User: The target is an X-Tfes XVIPCD domain-containing protein from Xanthomonas: MGRASDAHSERMSASLAHLAKEHGLERIDHVLLSNQTPRAAAGATVFVVQGEPSNPAHLRASMPTDVAVNTPVEQSMAKLQELDARTLAQAQSQAQERSMAQEEAVKPRSIG

The starting design is a 73-residue minibinder: PFSAERAEARRRSILASLRRRLGDSAAYRRTSRGFERIFRLWERRRRESGGTEEAERSLLLFIAVFEALLRAA

Computed backbone of the complex, before any changes:
């Protein structure tokens, strides 16, 4: 686990942070590996979970484990930075739209 | 809400958990160095962004993933 898996742990952690944020999770309560199925080895998919799995309101997202452990940390960080930039731009656009709509609703007509 | 002090405390707790699991071993030293490197990268990104809410959340998610991995193992 601590041998060559140092790089895998780093890569998995960064990959899962990006996965979680992309899917709107605000926290991670569990990280789970998939069970074996007739079509896939045990652990082929990794899940990030917000909430208890038994709670109908829980949130989850998943990705292939081999992708998670093999995506370079720098790539996952770049994807998060890109996602953050889009989220910020979207929030700024929404605030501008609300401000413009509020001005239209509040401001009386200046010419009769 | 984000707290740099709480994030630092969580970093220390993660290292303590790694020490309990791996002992004073080469595996512990390698894994702790790797975790510290990534934590420093995320913390630097947060500071360079001016502490935006998005960057703070990204750091917290990284910490949370590692904590969850430790619980799962």
């Amino acid at each position: 686990m601590g041998r060559a898996s140092d790089a895998h742990s780093e890569r998995m952690s960064a990959s899962l942070a990006h996965l979680a944020k992309e899917h709107g999770l605000e926290r991670i309560d569990h990280v789970l590996l998939s069970n074996q199925t007739p079509r896939a080895a045990a652990g082929a998919t990794v899940f990030v979970v917000q909430g208890e799995p038994s709670n109908p309101a829980h949130l989850r997202a998943s990705m292939p484990t081999d992708v998670a452990v093999n995506t370079p940390v720098e790539q996952s960080m770049a994807k998060l930075q890109e996602l953050d930039a889009r989220t910020l731009a979207q929030a700024q656009s929404q605030a501008q739209e609300r401000s413009m709509a509020q001005e239209e609703a509040v401001k009386p007509r200046s010419i009769g | 809400p984000f707290s740099a002090e709480r994030a630092e405390a969580r970093r220390r707790s993660i290292l303590a958990s790694l020490r309990r699991r791996l002992g004073d071993s080469a595996a512990y030293r390698r894994t702790s160095r790797g975790f510290e490197r990534i934590f420093r990268l995320w913390e630097r990104r947060r500071r360079e962004s001016g502490g935006t809410e998005e960057a703070e959340r990204s750091l917290l998610l990284f910490i949370a993933v590692f904590e969850a991995l430790l619980r799962a193992a």

Where do they meet?

Advisor: The binder's second and third helices lie against target helices bearing Asp6 to Lys21 and Val73 to Leu88, plus a loop and strand spanning Leu25 to Val31. All structures and effects on binding here are computed, not measured. Changes are always in the binder, and the partners a residue contacts are always in the target.

User: Would Arg57Gln strengthen the binder's grip?

Advisor: Yes, predicted binding strengthens, making this the incumbent, the best design so far and the base for further changes. On helix 3, Arg57 rests against target Lys21 and hydrogen-bonds to the Leu25 backbone. Glutamine only grazes Lys21, so the contacts don't explain the gain, though removing a positive charge beside lysine may help.

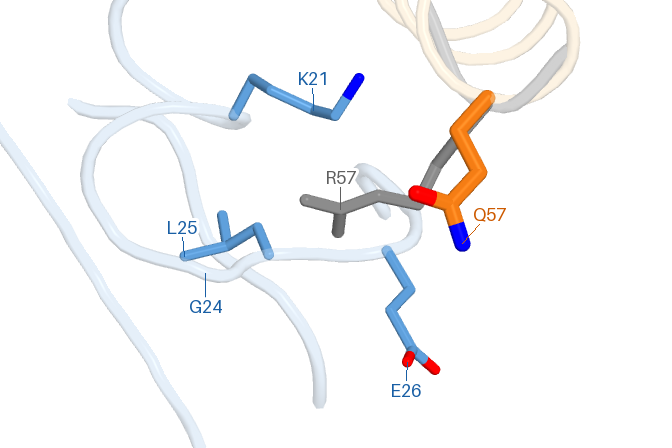
Arg57Gln, with the old side chain gray, the new one orange, and target Lys21, Leu25 and Glu26 blue. Each close-up shows one of several predicted models, with close polar atoms joined by dashes; only those that persist from model to model count as bonds in the text.

User: Is the variant with Glu54Trp, Leu69His and Arg71Gly predicted to be the better binder?

Advisor: No, it is predicted far worse. In the incumbent, Glu54 meets target Lys21 and Asp84, Leu69 lies against Met12, Ser13 and Val31, and Arg71 bonds to the Asp29 backbone. The variant cannot be placed reliably, perhaps because both ends of helix 3's contact surface change at once.

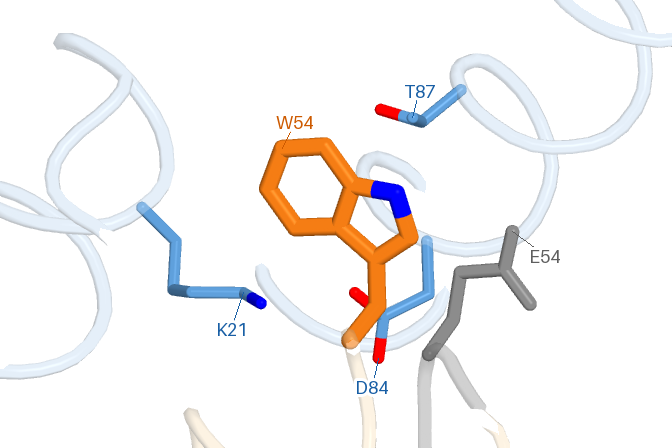
Glu54Trp beside target Lys21, Asp84 and Thr87.

User: Does Gly34Ala do anything to binding at all?

Advisor: Yes, it weakens predicted binding. Gly34, on helix 2, scarcely reaches target Glu10, whereas alanine presses against it. The helix may need the clearance that glycine gives.

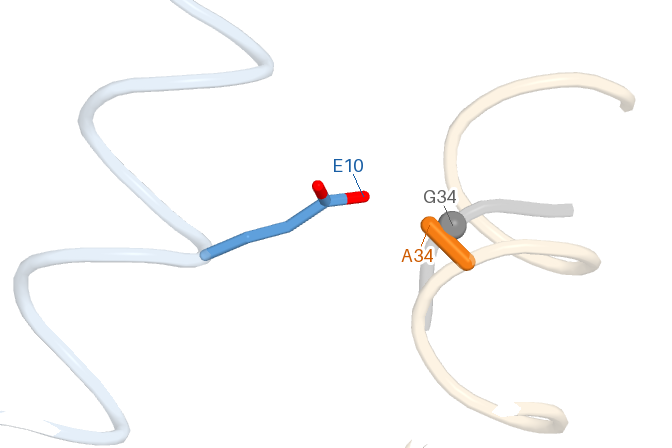
Gly34Ala beside target Glu10.

User: Is binding preserved with Thr31Trp, Trp42Phe and Ser58Ile?

Advisor: No, predicted binding falls sharply. Thr31 hydrogen-bonds to target Asp6, Trp42 covers Met77 and Leu80, and Ser58 bonds to Lys21 and Asp84. No dependable complex emerges for the variant. Replacing two small hydroxyl-bearing residues with hydrophobic bulk is a plausible cause.

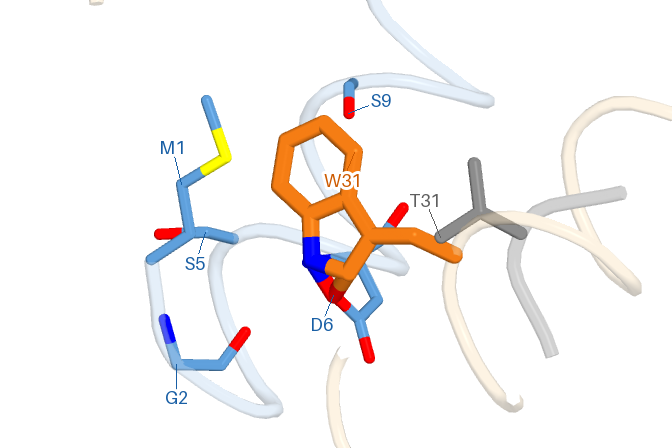
Thr31Trp near target Ser5, Asp6 and Ser9.

User: Is Ser58Met alone an improvement or a regression?

Advisor: A large predicted regression, with no trustworthy binding position. Serine's hydroxyl links target Lys21 and Asp84. Methionine is longer and a poor hydrogen-bonding partner, so it probably suits neither the space nor the charges around it.

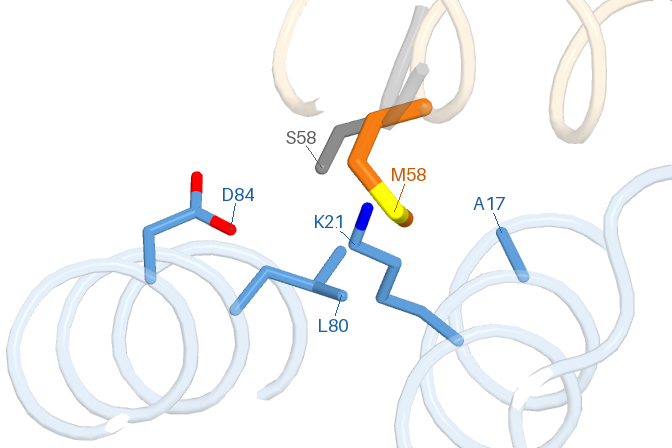
Ser58Met among target Ala17, Lys21, Leu80 and Asp84.

User: Should Ser58Met with Val65Met be considered a downgrade?

Advisor: Yes, a severe one in the prediction. Val65 nestles against target Ser13, Leu16, Ala17 and Ile28, while the variant's contacts are uncertain. Since Ser58Met alone is so damaging, this trial says little about position 65.

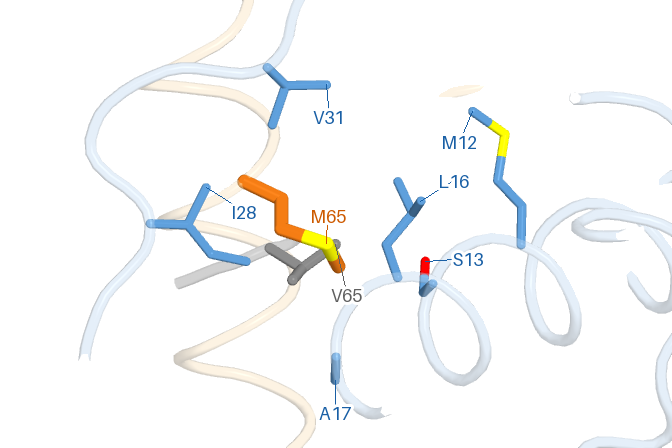
Val65Met among target Ser13, Leu16, Ala17 and Ile28.

User: Would Arg45His with Leu69Asp strengthen the grip?

Advisor: No, the modelled grip weakens. His45 keeps arginine's contact with target Gln81 and adds a hydrogen bond to Asp84. Asp69, however, only skims Met12 and Val31, where leucine sits snugly. A charge beside these hydrophobic residues may cost more than the new bond returns.

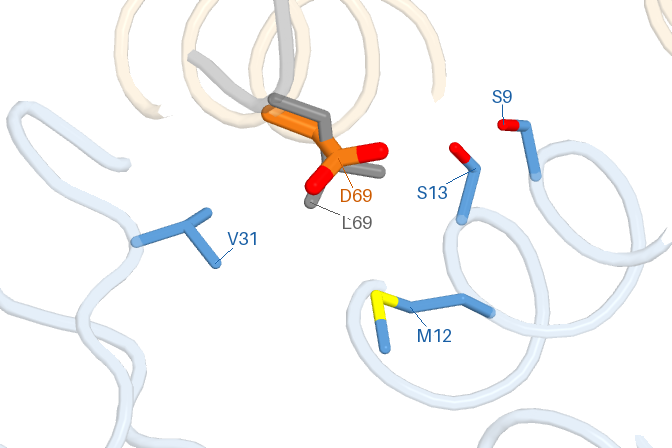
Leu69Asp near target Ser9, Met12, Ser13 and Val31.

User: Is Trp42Phe with Leu69Asn predicted to bind better?

Advisor: No, it is predicted comparable, and the incumbent stays. Phe42 retains tryptophan's contacts with target Met77 and Leu80, while Asn69 only brushes Met12, Ser13 and Val31. Losing leucine's packing therefore seems tolerable, which points toward aspartate's charge or Arg45His as the previous trial's problem.

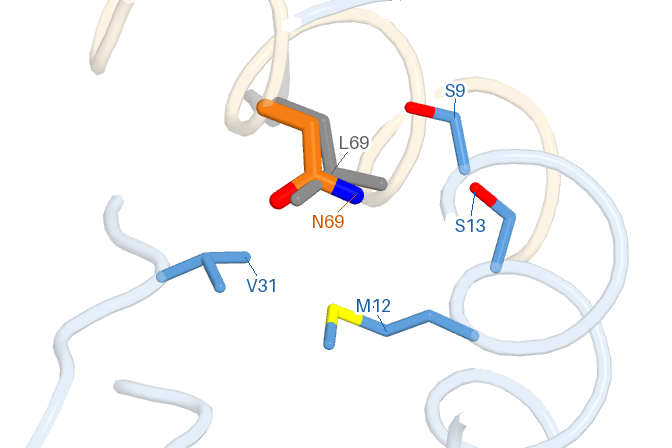
Leu69Asn near target Met12, Ser13 and Val31.

User: Do Arg30Trp, Ile38Arg and Arg45His together affect binding?

Advisor: Yes, they greatly weaken it in the prediction. Along helix 2, Arg30 forms a salt bridge with target Asp6, Ile38 contacts Glu10 and Val73, and Arg45 touches Gln81. The variant has no clear placement. Tryptophan cannot keep the bridge, and arginine brings charge toward Val73; either could contribute.

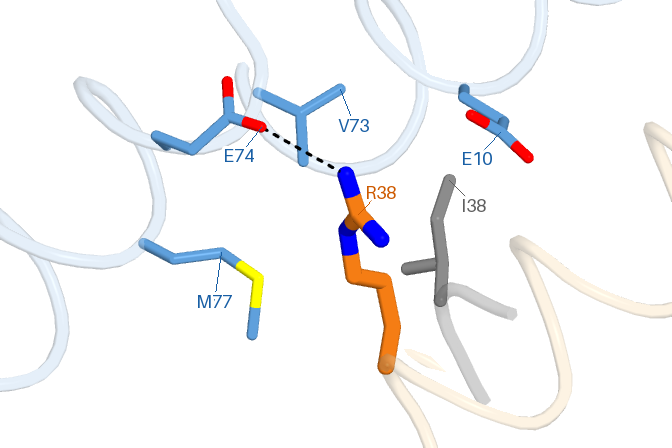
Ile38Arg near target Glu10, Val73, Glu74 and Met77.

User: Is binding preserved with Ala55Arg and Ser58Asn?

Advisor: No, predicted binding is reduced. Asn58 keeps serine's bonds to target Lys21 and Asp84 and also meets Leu80. Ala55 hardly reaches Asp84, whereas Arg55 lies against Gln81, and binder Arg45 shifts from Gln81 to Met77. Crowding is possible, but the contacts give no clear explanation.

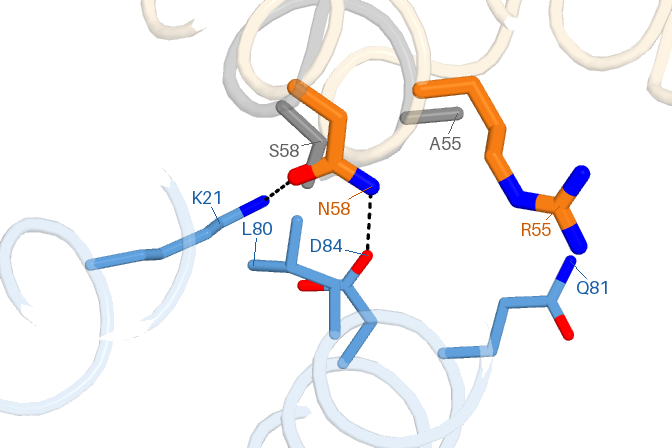
Ser58Asn and Ala55Arg with target Lys21, Leu80, Gln81 and Asp84.

User: Is Ile38Tyr with Phe62His an improvement or a regression?

Advisor: A predicted regression. Tyr38 keeps target Val73 but trades Glu10 for Met77, and His62 adds Ala14 to phenylalanine's contact with Ser13. Binder Trp42 meanwhile loses Leu80. The larger ring at 38 may disturb nearby packing, or histidine may be too polar at 62.

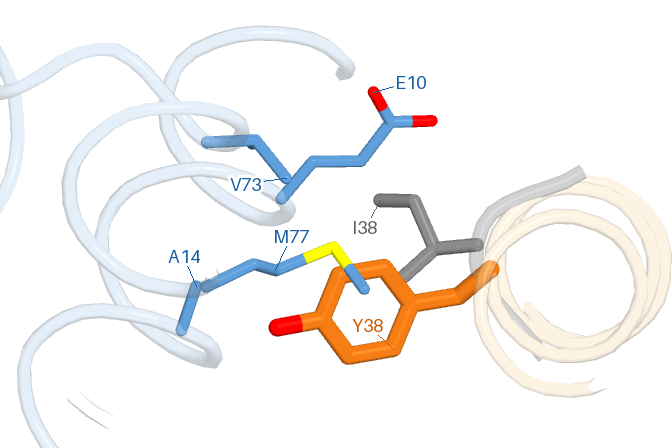
Ile38Tyr among target Glu10, Ala14, Val73 and Met77.

User: Should Leu61Ile count as a downgrade from the incumbent?

Advisor: Yes, a predicted downgrade. Both side chains touch target Ala17, Lys21 and Ile28, but isoleucine exchanges Arg27 for Ala20, and binder Val65 loses Ile28. Branching closer to the backbone may alter how this design's helix 3 sits against the target loop.

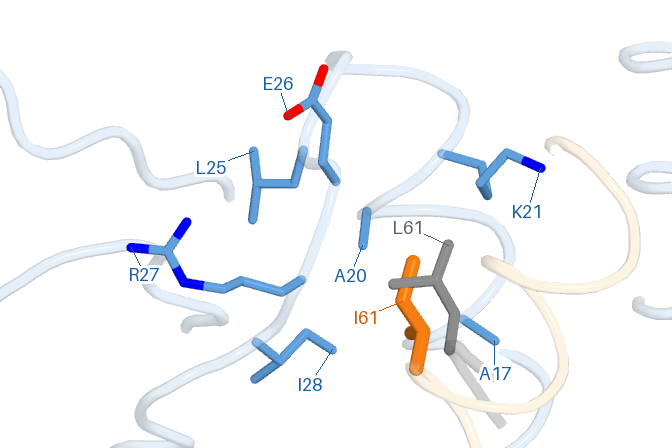
Leu61Ile beside target Ala20, Lys21, Arg27 and Ile28.

User: Would Ile38Lys strengthen the grip?

Advisor: No, the predicted grip is far weaker, with no reliable bound arrangement. Ile38 lies against target Glu10 and Val73. Although lysine could in principle pair with the glutamate, the position seems to need compact hydrophobic packing, consistent with the arginine and tyrosine variants.

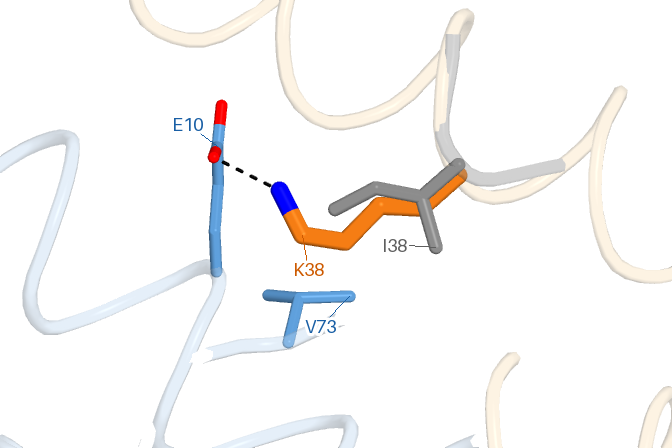
Ile38Lys beside target Glu10 and Val73.

User: Is Leu41Phe with Val65Phe predicted to be the better binder?

Advisor: No, it is predicted much worse. Leu41 rests on target Met77, and Val65 fits against Ser13, Leu16, Ala17 and Ile28. Where the variant sits is uncertain, but one or both sites probably lack room for an aromatic ring.

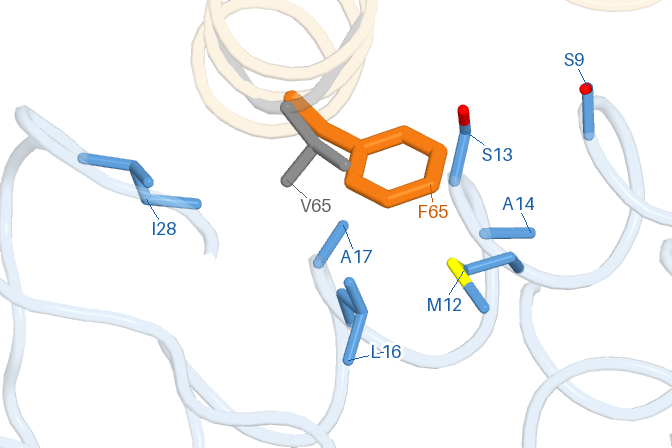
Val65Phe, overlaid on the earlier design's pose, near target Ser13, Leu16, Ala17 and Ile28.

User: Do Ala64Ser and Val65Ala do anything to binding?

Advisor: Yes, they greatly strengthen predicted binding, and both enter the incumbent. Ser64 keeps alanine's contact with target Ile28 and adds a hydrogen bond to its backbone. Ala65 retains only Ser13 among valine's partners. Binder Phe66 gains Ser13 and Ala68 gains His30, while Leu41 loses Met77 and Leu61 loses Ile28. Less bulk may let helix 3 settle where serine can bond, though neither change is tested alone.

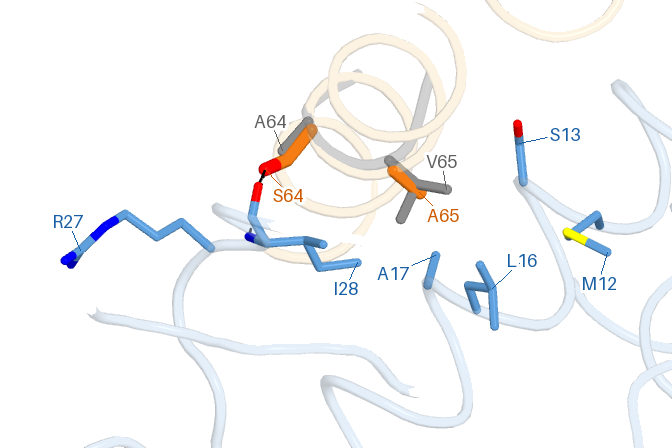
Val65Ala and Ala64Ser with target Ser13, Leu16, Arg27 and Ile28.

User: Is binding preserved with Thr31Glu and Trp42Arg?

Advisor: Preserved and improved, by prediction, so both carry forward. Position 31 moves its hydrogen bond from target Asp6 to Ser9. Arg42 still covers Met77 and Leu80 and adds a salt bridge to Asp84, as suits a hydrocarbon stem with a charged tip. Binder Leu41 also regains Met77, and Ser58 gains a bond to Asp84. Either change could be responsible.

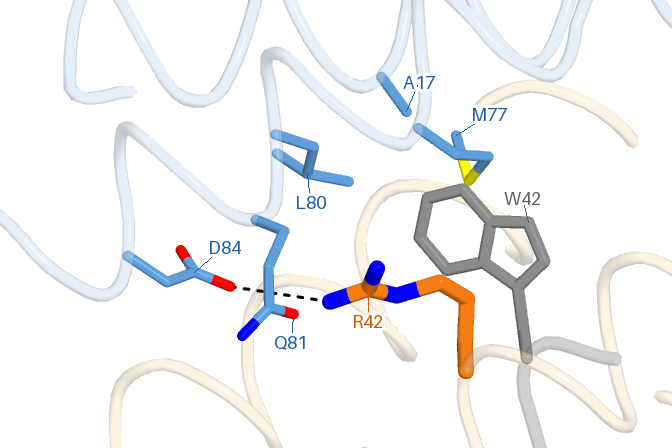
Trp42Arg near target Met77, Leu80, Gln81 and Asp84.

User: Are Arg42Leu, Leu61Ile and Phe66Ser together an improvement or a regression?

Advisor: A predicted improvement, and all three join the incumbent. Leu42 keeps target Met77 but gives up Leu80 and the Asp84 bridge. Ile61 holds Ala17, Lys21 and Glu26 while losing Ala20 and Arg27, and Ser66 largely withdraws from Ser9 and Ser13. These losses don't explain the gain, though binder Arg45's new bond to the Met77 backbone may contribute. Leu61Ile is unfavorable alone in the earlier design, so its cost is either outweighed or dependent on its neighbors.

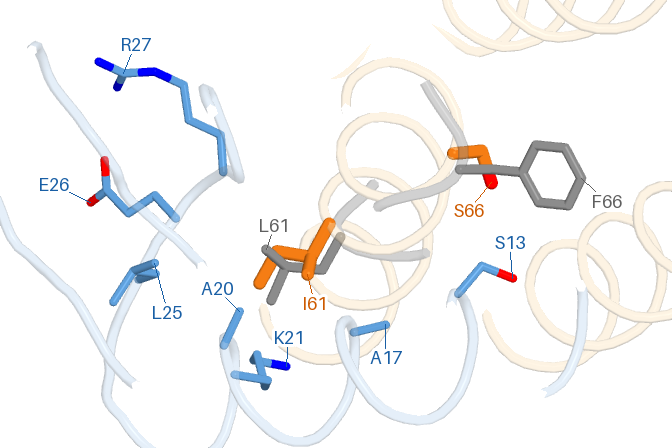
Leu61Ile and Phe66Ser with target Ser13, Ala17, Lys21 and Glu26.

User: Should Gly34His with Leu69Phe be considered a downgrade?

Advisor: Yes, predicted binding declines. His34 presses on target Glu10, which glycine hardly touches, echoing the alanine variant. Phe69 keeps Met12 and gains Ser9 but loses leucine's contacts with Ser13, Leu16 and Val31. Extra bulk at either position could be the cause.

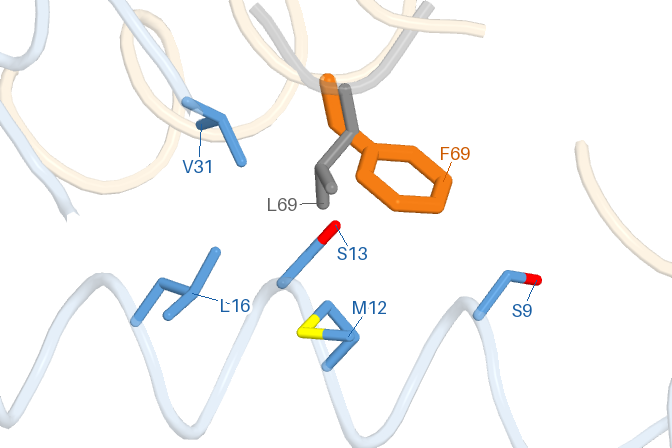
Leu69Phe among target Ser9, Met12, Leu16 and Val31.

User: Would Arg45Val with Glu54Leu strengthen the grip?

Advisor: No, the modelled grip weakens greatly. Arg45 hydrogen-bonds to target Gln81 and the Met77 backbone, whereas the short valine scarcely reaches Gln81. Leu54 keeps the backbone bond to Lys21 and contacts with Asp84 and Thr87, adding Leu88. Binder Arg30 also loses its Asp6 salt bridge. The lost polar links may outweigh the added packing, though the two changes aren't separated.

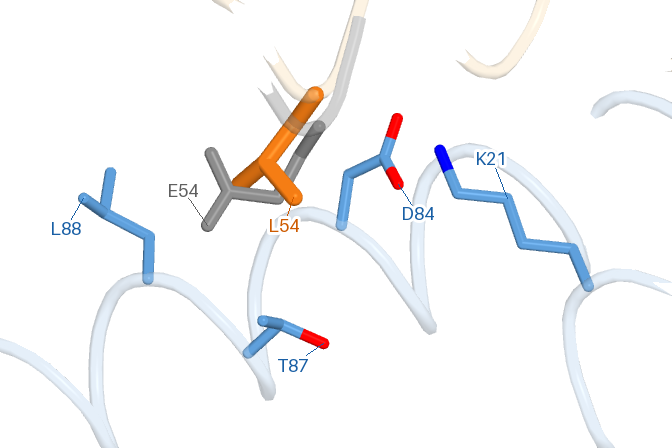
Glu54Leu near target Lys21, Asp84, Thr87 and Leu88.

User: Which design is best overall?

Advisor: The incumbent, which is predicted to bind far better than the start: PFSAERAEARRRSILASLRRRLGDSAAYRRESRGFERIFRLLERRRRESGGTEEAEQSLLIFISASEALLRAA

Its net changes are Thr31Glu, Trp42Leu, Arg57Gln, Leu61Ile, Ala64Ser, Val65Ala and Phe66Ser.

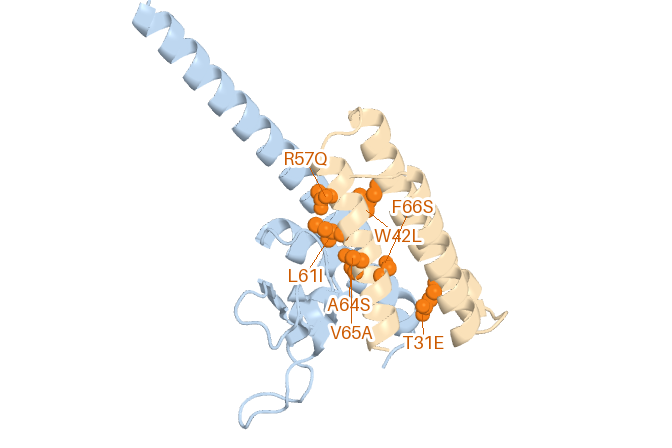
The final complex, with the target pale blue, the binder pale orange, and side chains that differ from the start as orange spheres.

User: What does this target want from a binder?

Advisor: On helix 2, the predictions favor a hydrophobic center, with Ile38, Leu41 and Leu42 over the target's Val73 and Met77 patch, although position 42 accepts varied side chains. Long positive residues flank it: Arg30 pairs with Asp6, Arg37 with Glu10 and Glu74, and Arg45 bonds to Gln81 and the Met77 backbone. Glycine is preferred at 34.

On helix 3, they favor small residues: Ser58 between target Lys21 and Asp84, and Ser64 bonding to the Ile28 backbone, together with Ala65. An aliphatic residue at 61 and Leu69 supply packing, though asparagine appears tolerable at 69. Glu54 and Arg71 add hydrogen bonds at either end.

The clearest things to avoid, each tested alone, are lysine at 38, methionine at 58 and even alanine at 34. Combined changes also caution, less conclusively, against bulk at 65, negative charge at 69 and shortening Arg45.